# Designing an antibody Fv against a teleost EF-hand protein

The starting design is an antibody Fv modelled against an EF-hand domain-containing protein from Teleostei. No binding was measured; every structure and outcome here is a computed prediction.

Target: MEAAIKTIVDVYLKSSGGKDSLSAGAFQKLVKKQLHNIMTDTDSSKAIKDMRQGLDDNQDGKVSFPEFMTLIGYLSTSLSEQRAKEANPAETPEAGDGAAGDQEAT

Starting design: VH: QVQLQESGGDLVKPGGSLRLSCAASGFTISVNPMNWVRQAPGKGLEWLSSITLLVGTTNYADSVKGRFTISRDNAKNSLYLQMNSLRAEDTAVYYCAREKMRPTGRGYFEYWGQGTLVTVSS VL: QSALTQPPSASGSPGQSVTISCTGTSSDVGLINGASWYQQHPGKAPKLMIYEASKRASGVPDRFSGSKSGNTASLTVSGLQAEDEADYFCSSALSYFVFVFGGGTKLTVL

Predicted complex (target, then binder):
């Protein structure tokens, strides 16, 4: 746990040059390098710009550490929910043999 | 200027299929959480489906699970709802909505389209 | 879990205050703390008014306020005006990325 927390902080500070804000370019580079396997559409610079603008609560064109943690928290919550579904597959619709299935009654 | 425009609502018979579209402008749909919500005539709002930023992650209301599929096309900047095995109770105005990203996964719907009417009748 | 429960109607005279309740289960504080409120005029799309129980959306007059107590979220409309006549829905997440709406309240300005 402690090592994971340190890694998140260290990655942010390395990308921000030790400042409490990521520039648009630094944020894009961080997302493309660190999150490309877990997030949708990380190869699109336009998409990353639009996502950054949605995280920028104070509209200063930069990403503060709390705004960055909004993205990390969102992805972590989504991954936690996905893993809970995989651990209890009875809650998902039964996969048919290529046919669209109705939800099975429990 | 964020805008959402639904289309594809039509009159269909029970058991039929229909695909709804939601065109986004002023933002990139692929990296914003998106939802479908419907409203039957004279009734309240019913949440149907969400799609997250995590690859392959979707959620459905029990009323549509197994019959409806949410998806998006990044090249067209569009959200879709594929509706199969349609029933009379699926008659409604269908809205797409952009969810504000919250670290808790408990967002809210900042922007809505104008809706598209689906009528399921013999 | 139970859906969010709203009264079907509410009314007040111009200049008065009206409060609309939204009651969830007593065991789900996240449901009330995360509550949002939507205004819908006839034939129009819903509009976000209040989010996270008490925060006003951009462009919403300060006569709209949200609050919470126990398992109930409340929307208060003070200084009622004719244009406030609409349907009002509360909403929240039942679980992560899964949402619910209350049944709605028709507000009449007398």
């Amino acid at each position: 746990m402690e090592a994971a927390i340190k890694t998140i902080v260290d990655v942010y500070l390395k990308s921000s040059g030790g400042k409490d804000s990521l520039s648009a370019g630094a944020f894009q580079k961080l997302v493309k390098k660190q999150l490309h396997n877990i997030m949708t559409d990380t190869d699109s610079s336009k998409a990353i710009k639009d996502m950054r603008q949605g995280l920028d609560d104070n509209q200063d064109g930069k990403v503060s550490f709390p705004e960055f943690m909004t993205l990390i928290g969102y992805l972590s919550t989504s991954l936690s929910e996905q893993r809970a579904k995989e651990a209890n597959p009875a809650e998902t619709p039964e996969a048919g043999d290529g046919a669209a299935g109705d939800q099975e009654a429990t | 200027q964020v805008q959402l425009q639904e289309s594809g609502g039509d009159l269909v018979k029970p058991g039929g299929s229909l695909r709804l579209s939601c065109a986004a402008s002023g933002f990139t749909i692929s990296v914003n959480p998106m939802n479908w919500v419907r409203q039957a005539p004279g009734k309240g709002l019913e949440w149907l489906s969400s799609i997250t930023l995590l690859v392959g992650t979707t959620n459905y209301a029990d009323s549509v699970k197994g019959r409806f599929t949410i998806s998006r096309d990044n090249a067209k900047n569009s959200l879709y709802l594929q509706m199969n095995s349609l029933r009379a109770e699926d008659t409604a105005v269908y809205y797409c909505a952009r969810e504000k990203m919250r670290p808790t996964g408990r967002g809210y719907f900042e922007y809505w389209g104008q809706g598209t009417l689906v009528t399921v009748s013999s | 879990q139970s859906a969010l429960t709203q009264p079907p109607s509410a009314s007040g005279s111009p200049g008065q205050s009206v409060t609309i309740s939204c009651t969830g289960t007593s065991s789900d504080v996240g449901l009330i703390n995360g509550a949002s409120w939507y205004q819908q005029h006839p034939g129009k799309a819903p509009k976000l008014m209040i989010y996270e129980a008490s925060k006003r959306a951009s462009g919403v007059p300060d006569r709209f306020s949200g609050s919470k107590s126990g398992n109930t979220a409340s929307l208060t409309v003070s200084g009622l005006q004719a244009e406030d006549e609409a349907d009002y829905f509360c909403s929240s997440a039942l679980s992560y990325f899964v949402f619910v709406f209350g049944g709605g309240t028709k507000l009449t300005v007398l």

Binder residues are marked HC (heavy chain) or LC (light chain), and unmarked residues belong to the target. Numbering is sequential along each chain.

The heavy chain makes most of the contacts. CDR-H1 lies against A47, D50 and M51, while CDR-H2 bridges the I38–T40 stretch and the helix running from Y74 to K85. CDR-H3 reaches L55, D57 and the earlier turns of that helix, where LC Y96 and LC F97 also rest.

## 1. HC L53S, HC R102I and LC F97L

This variant is predicted to bind worse than the starting design. No reliable pose emerges, so its contacts cannot be read. Previously, HC L53 lay against Y74, HC R102 grazed it, and LC F97 covered Y74, T77 and S78. Shrinking two hydrophobic side chains may weaken that cover, but no single replacement can be blamed.

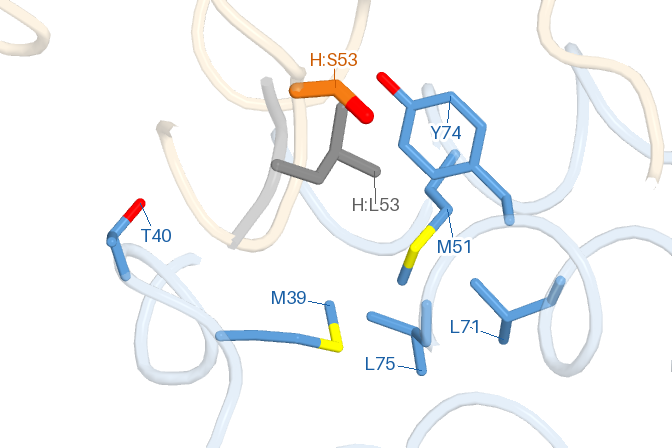
HC L53S near M39, T40 and Y74, with the old side chain gray, the new one orange and target residues blue. Each close-up shows one of several predicted models, with close polar atoms joined by dashes; the discussion ignores those that don't recur across predictions.

## 2. HC L54V

The interface after HC L54V is plausibly as stable as before. In this CDR-H2 position, valine keeps I38 and S78 but trades L79 and Q82 for L75. The pose shifts and LC Y96 picks up E81, which may help offset the shorter reach. The starting design remains the running best.

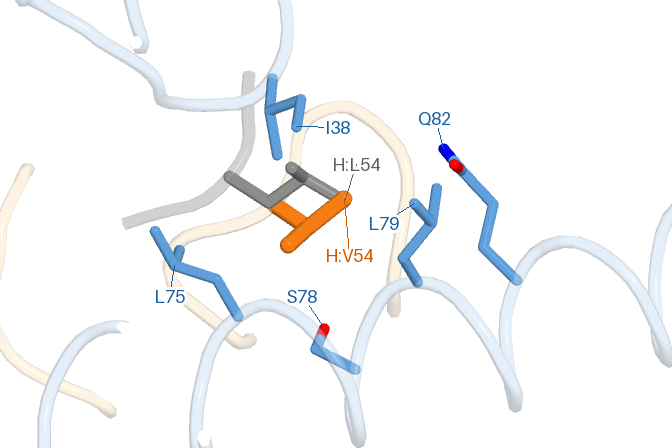
HC L54V with I38, L75, S78, L79 and Q82.

## 3. HC R102S

HC R102S is predicted to leave binding unchanged and is not kept. Arginine and serine both merely brush Y74, so this CDR-H3 side chain seems to contribute little in this pose. Elsewhere, LC Y96 gains E81 and HC M101 loses L71.

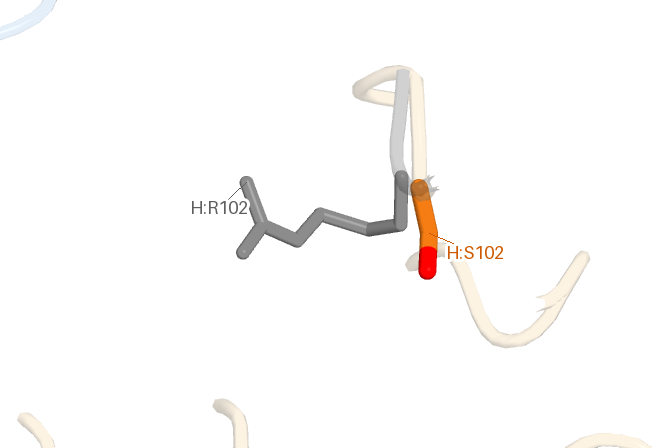
HC R102S, with no target residue close enough to draw.

## 4. HC L53N, HC P103T and LC Y96S

If tested, this combination is expected to come out behind the running best. It yields no dependable pose. It removes the leucine beside Y74, the proline against T70 and G73, and the aromatic ring on T77. Putting polar side chains at all three packing sites may cost too much nonpolar contact.

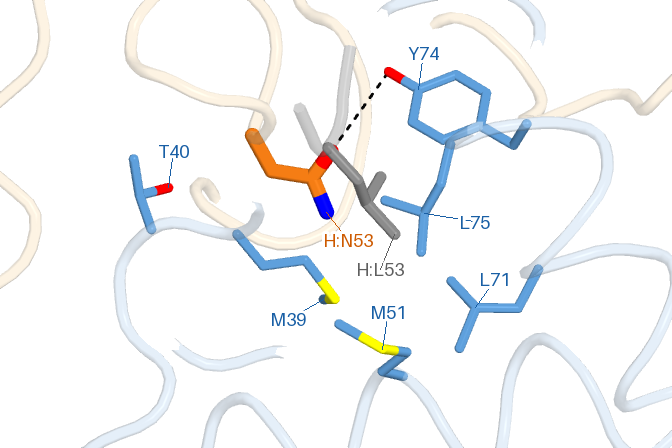
HC L53N near M39, T40, L71 and Y74.

## 5. HC T104H

After HC T104H, predicted affinity is level with the running best, which stays. Both side chains only skim T77, suggesting that this CDR-H3 position is peripheral.

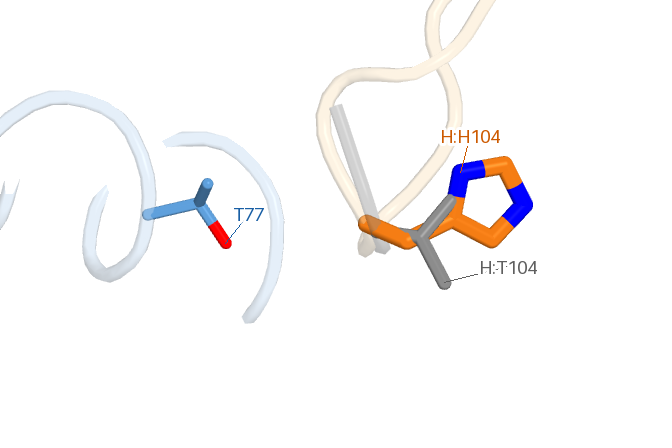
HC T104H beside T77.

## 6. HC L54E and LC F97I

This pair binds the target worse in the prediction. The model settles on no clear pose. Glutamate brings a charge to where leucine met I38 and L79, and isoleucine removes the ring that covered Y74, T77 and S78. Either could be responsible.

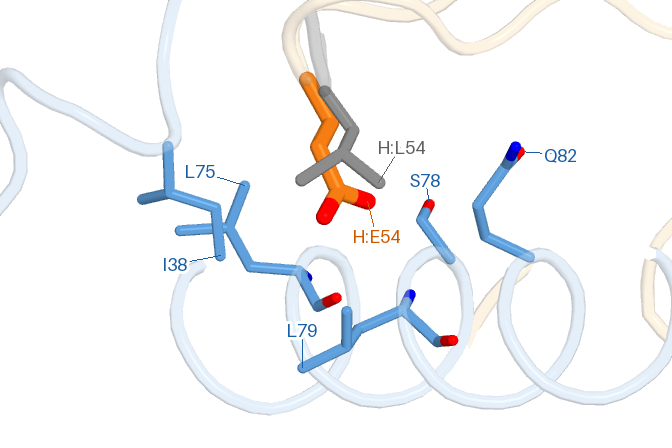
HC L54E among I38, L75, S78, L79 and Q82.

## 7. HC L53G and HC T57A

With these replacements, the interface is plausibly about as stable as before. HC G53 gives up leucine's packing and its backbone bond to T40, and instead hydrogen-bonds to Y74 through its backbone. HC A57, like threonine, hardly meets S78 and Q82. The pose shifts, and HC L54 leaves S78 for M51 and L75, perhaps compensating for the missing leucine. Neither replacement is kept.

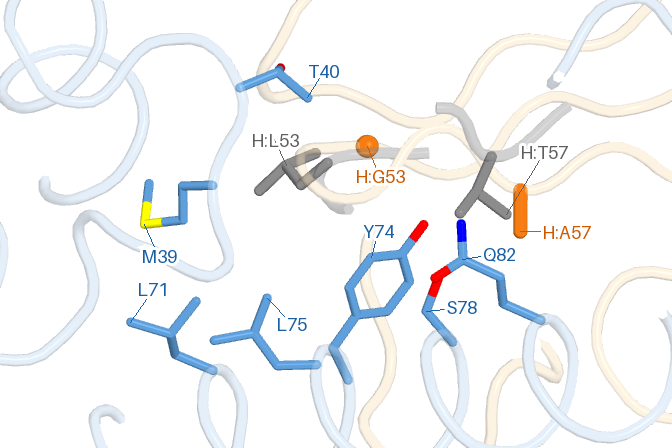
HC L53G and HC T57A with T40, Y74, S78 and Q82.

## 8. HC L54Q

HC L54Q is computed to make little difference to binding and is set aside. In a shifted pose, glutamine still lies against I38 and S78, loses L79, and hydrogen-bonds to S78 and Q82. The site mixes nonpolar and polar groups, so those bonds may repay the lost packing.

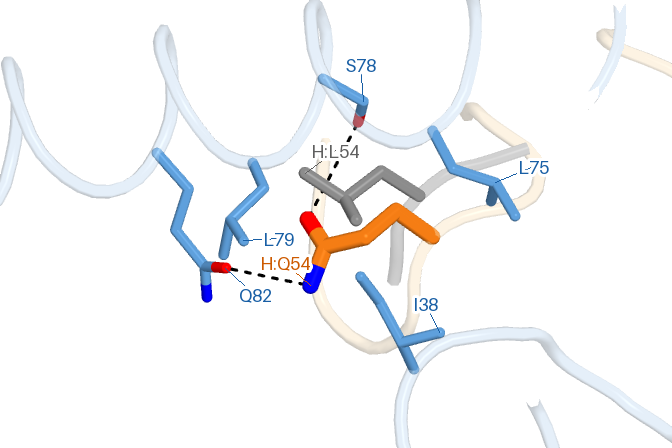
HC L54Q with I38, S78, L79 and Q82.

## 9. HC L54V and LC F97L

If tested, this pair should finish level with the running best, according to the prediction. HC V54 touches L75 and S78, while LC L97 leaves Y74, T77 and S78 for E81. HC T52 loses its bond to S78, but the shifted pose lets HC R72 bond to T40 and LC Y96 reach E81, possibly balancing the losses. The starting design stays.

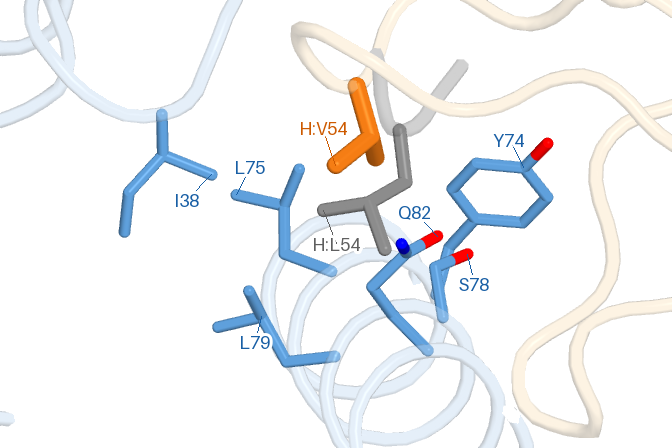
HC L54V with I38, Y74, L75 and S78.

## 10. HC P33F and HC T104Q

These replacements bring a predicted loss in affinity. No trustworthy pose is found. HC P33 in CDR-H1 sat directly against Y74, where a phenylalanine may not fit. Position HC 104 tolerated histidine, making HC P33F the likelier cause, though it is not tested alone.

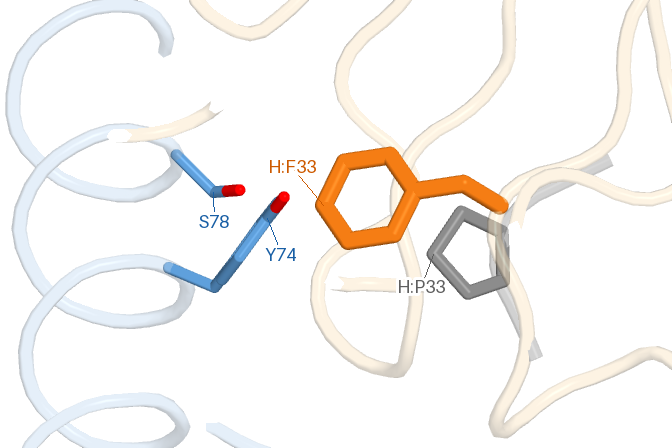
HC P33F near Y74 and S78.

## 11. HC L53Y

The HC L53Y variant is modelled as a weaker binder. This replacement alone leaves the pose uncertain. Leucine lay against Y74, with its backbone bonded to T40. Since glycine was tolerated here alongside HC T57A, the site may accept an empty space more readily than a bulky, polar-tipped ring.

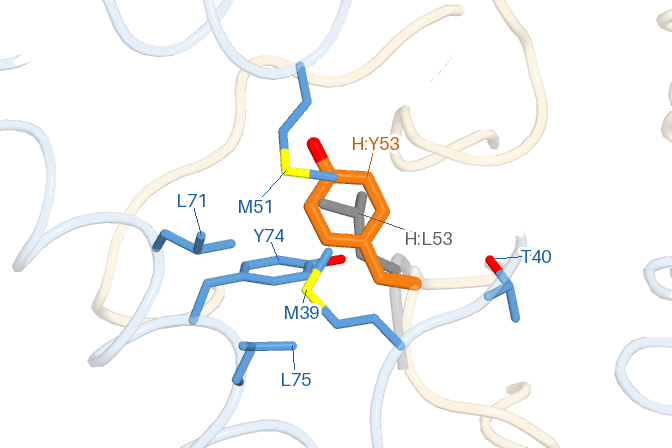
HC L53Y among M39, T40, M51, L71, Y74 and L75.

## 12. HC P103R

The interface after HC P103R is plausibly more stable, and this variant becomes the running best. Arginine keeps proline's contacts with T70 and G73, while the backbone hydrogen bond moves from T77 to Y74. Unlike proline, arginine has a backbone NH and more freedom to turn, which may let CDR-H3 settle better.

The pose shifts too. HC L54 gains M39, HC L53 bonds to Y74 through its backbone, and HC S30 lets go of T40 and D41.

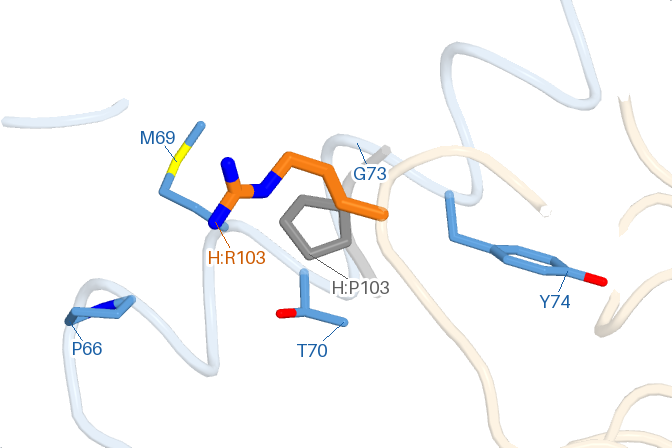
HC P103R with P66, T70, G73 and Y74.

## 13. HC V55I and HC R102G

Together, these replacements are predicted to strengthen binding, and both are carried forward. In CDR-H2, HC V55 now rests on S78 and L79; isoleucine extends that contact to L75 and Q82. HC R102, which in the running best forms a salt bridge with D57, gives way to a glycine whose backbone bonds to Y74.

As the pose shifts, HC L53 moves from Y74 to L75, and LC Y96 gains G73 and Y74. Fuller packing along the helix may explain the gain, but the two replacements cannot be separated.

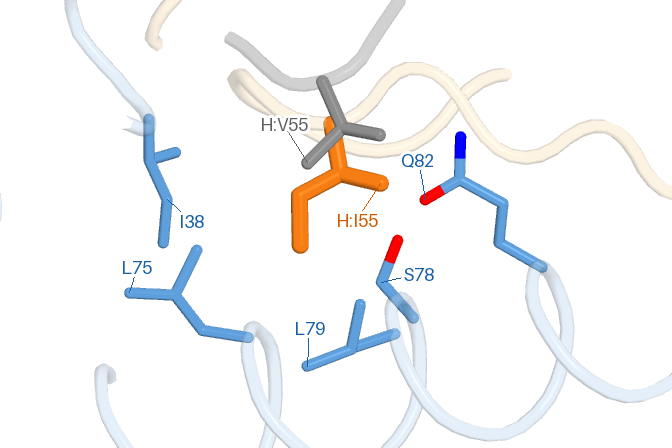
HC V55I with L75, S78, L79 and Q82.

## 14. LC F97L

If tested, LC F97L is expected to fall far behind the running best, and it is dropped. Phenylalanine spans Y74, T77, S78 and E81, whereas leucine retains only E81. HC T52 also loses its bond to S78, and HC L53 slips from L75 back to Y74.

The same replacement was tolerated alongside HC L54V in round 9, so the ring's value seems to depend on the surrounding design. Here it may hold the shifted pose together.

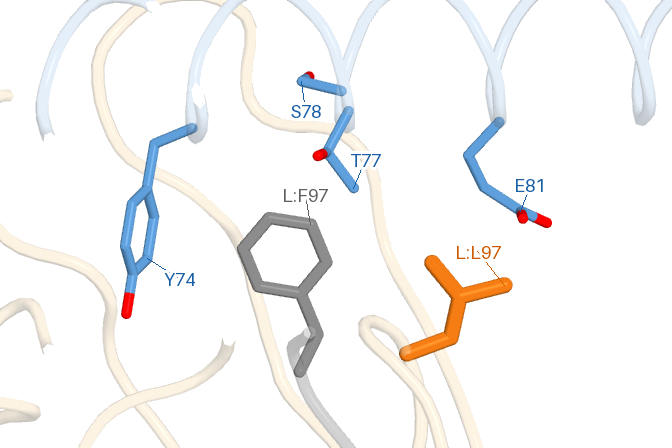
LC F97L with Y74, T77, S78 and E81.

## 15. HC S30R, HC P33N and HC G102R

This variant shows a predicted gain in affinity and becomes the running best. HC S30 had no steady contact; arginine hydrogen-bonds to the I38 backbone, lies against T42 and forms a salt bridge with D97. HC N33 only brushes Y74, where proline made firm contact. HC R102 restores the D57 salt bridge and keeps the backbone bond to Y74. Pairing with these acidic loop residues is a plausible source of the gain, though no replacement is isolated.

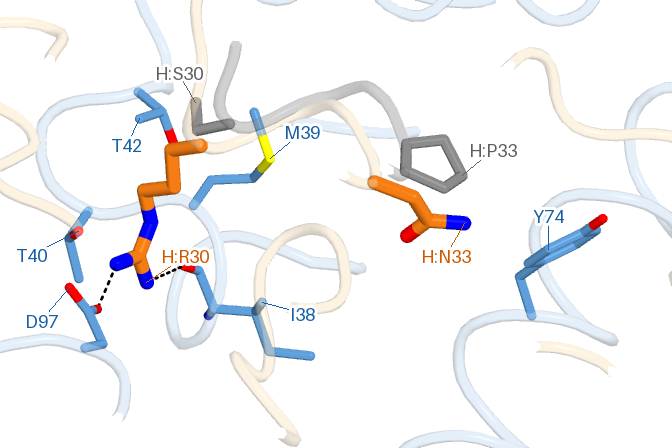
HC S30R and HC P33N with I38, T42, Y74 and D97.

## What this target wants

The round 15 design is the best overall, with a confidently modelled interface and far better predicted binding than the start. It carries HC S30R, HC P33N, HC V55I and HC P103R, with HC R102 restored.

Final design: VH: QVQLQESGGDLVKPGGSLRLSCAASGFTIRVNNMNWVRQAPGKGLEWLSSITLLIGTTNYADSVKGRFTISRDNAKNSLYLQMNSLRAEDTAVYYCAREKMRRTGRGYFEYWGQGTLVTVSS VL: QSALTQPPSASGSPGQSVTISCTGTSSDVGLINGASWYQQHPGKAPKLMIYEASKRASGVPDRFSGSKSGNTASLTVSGLQAEDEADYFCSSALSYFVFVFGGGTKLTVL

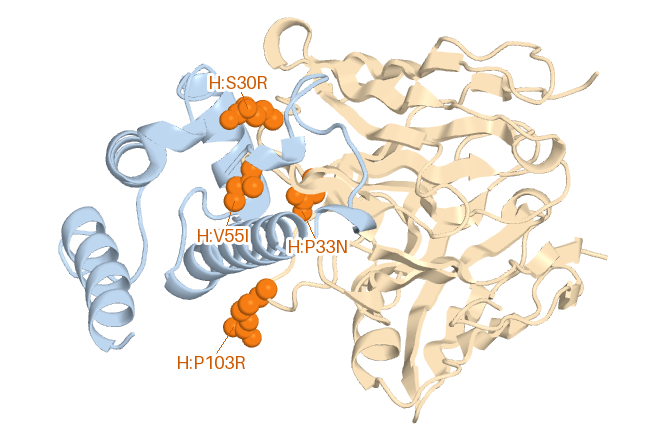
The whole final complex, with the target pale blue, the binder pale orange and side chains that differ from the start as orange spheres.

The predictions favor broad coverage of the helix from G73 to Q82. Aliphatic HC L53, HC L54 and HC I55 meet the nonpolar patch of I38, M39, L75 and L79, while HC M101 rests on L55 and Y74. Aromatic LC Y96 and LC F97 cover Y74 and T77, and small polar HC T52 and HC T57 hydrogen-bond to S78.

Around that core, they favor arginine over proline at HC 103, and a combination that places HC R30 by D97 and HC R102 by D57. D97 lies in a possibly flexible terminal loop, so that contact deserves caution.

The clearest replacements to avoid are tyrosine at HC 53 and, in the later pose, leucine at LC 97. Serine or asparagine at HC 53, glutamate at HC 54 and phenylalanine at HC 33 are also suspect, although each was tried only alongside other replacements.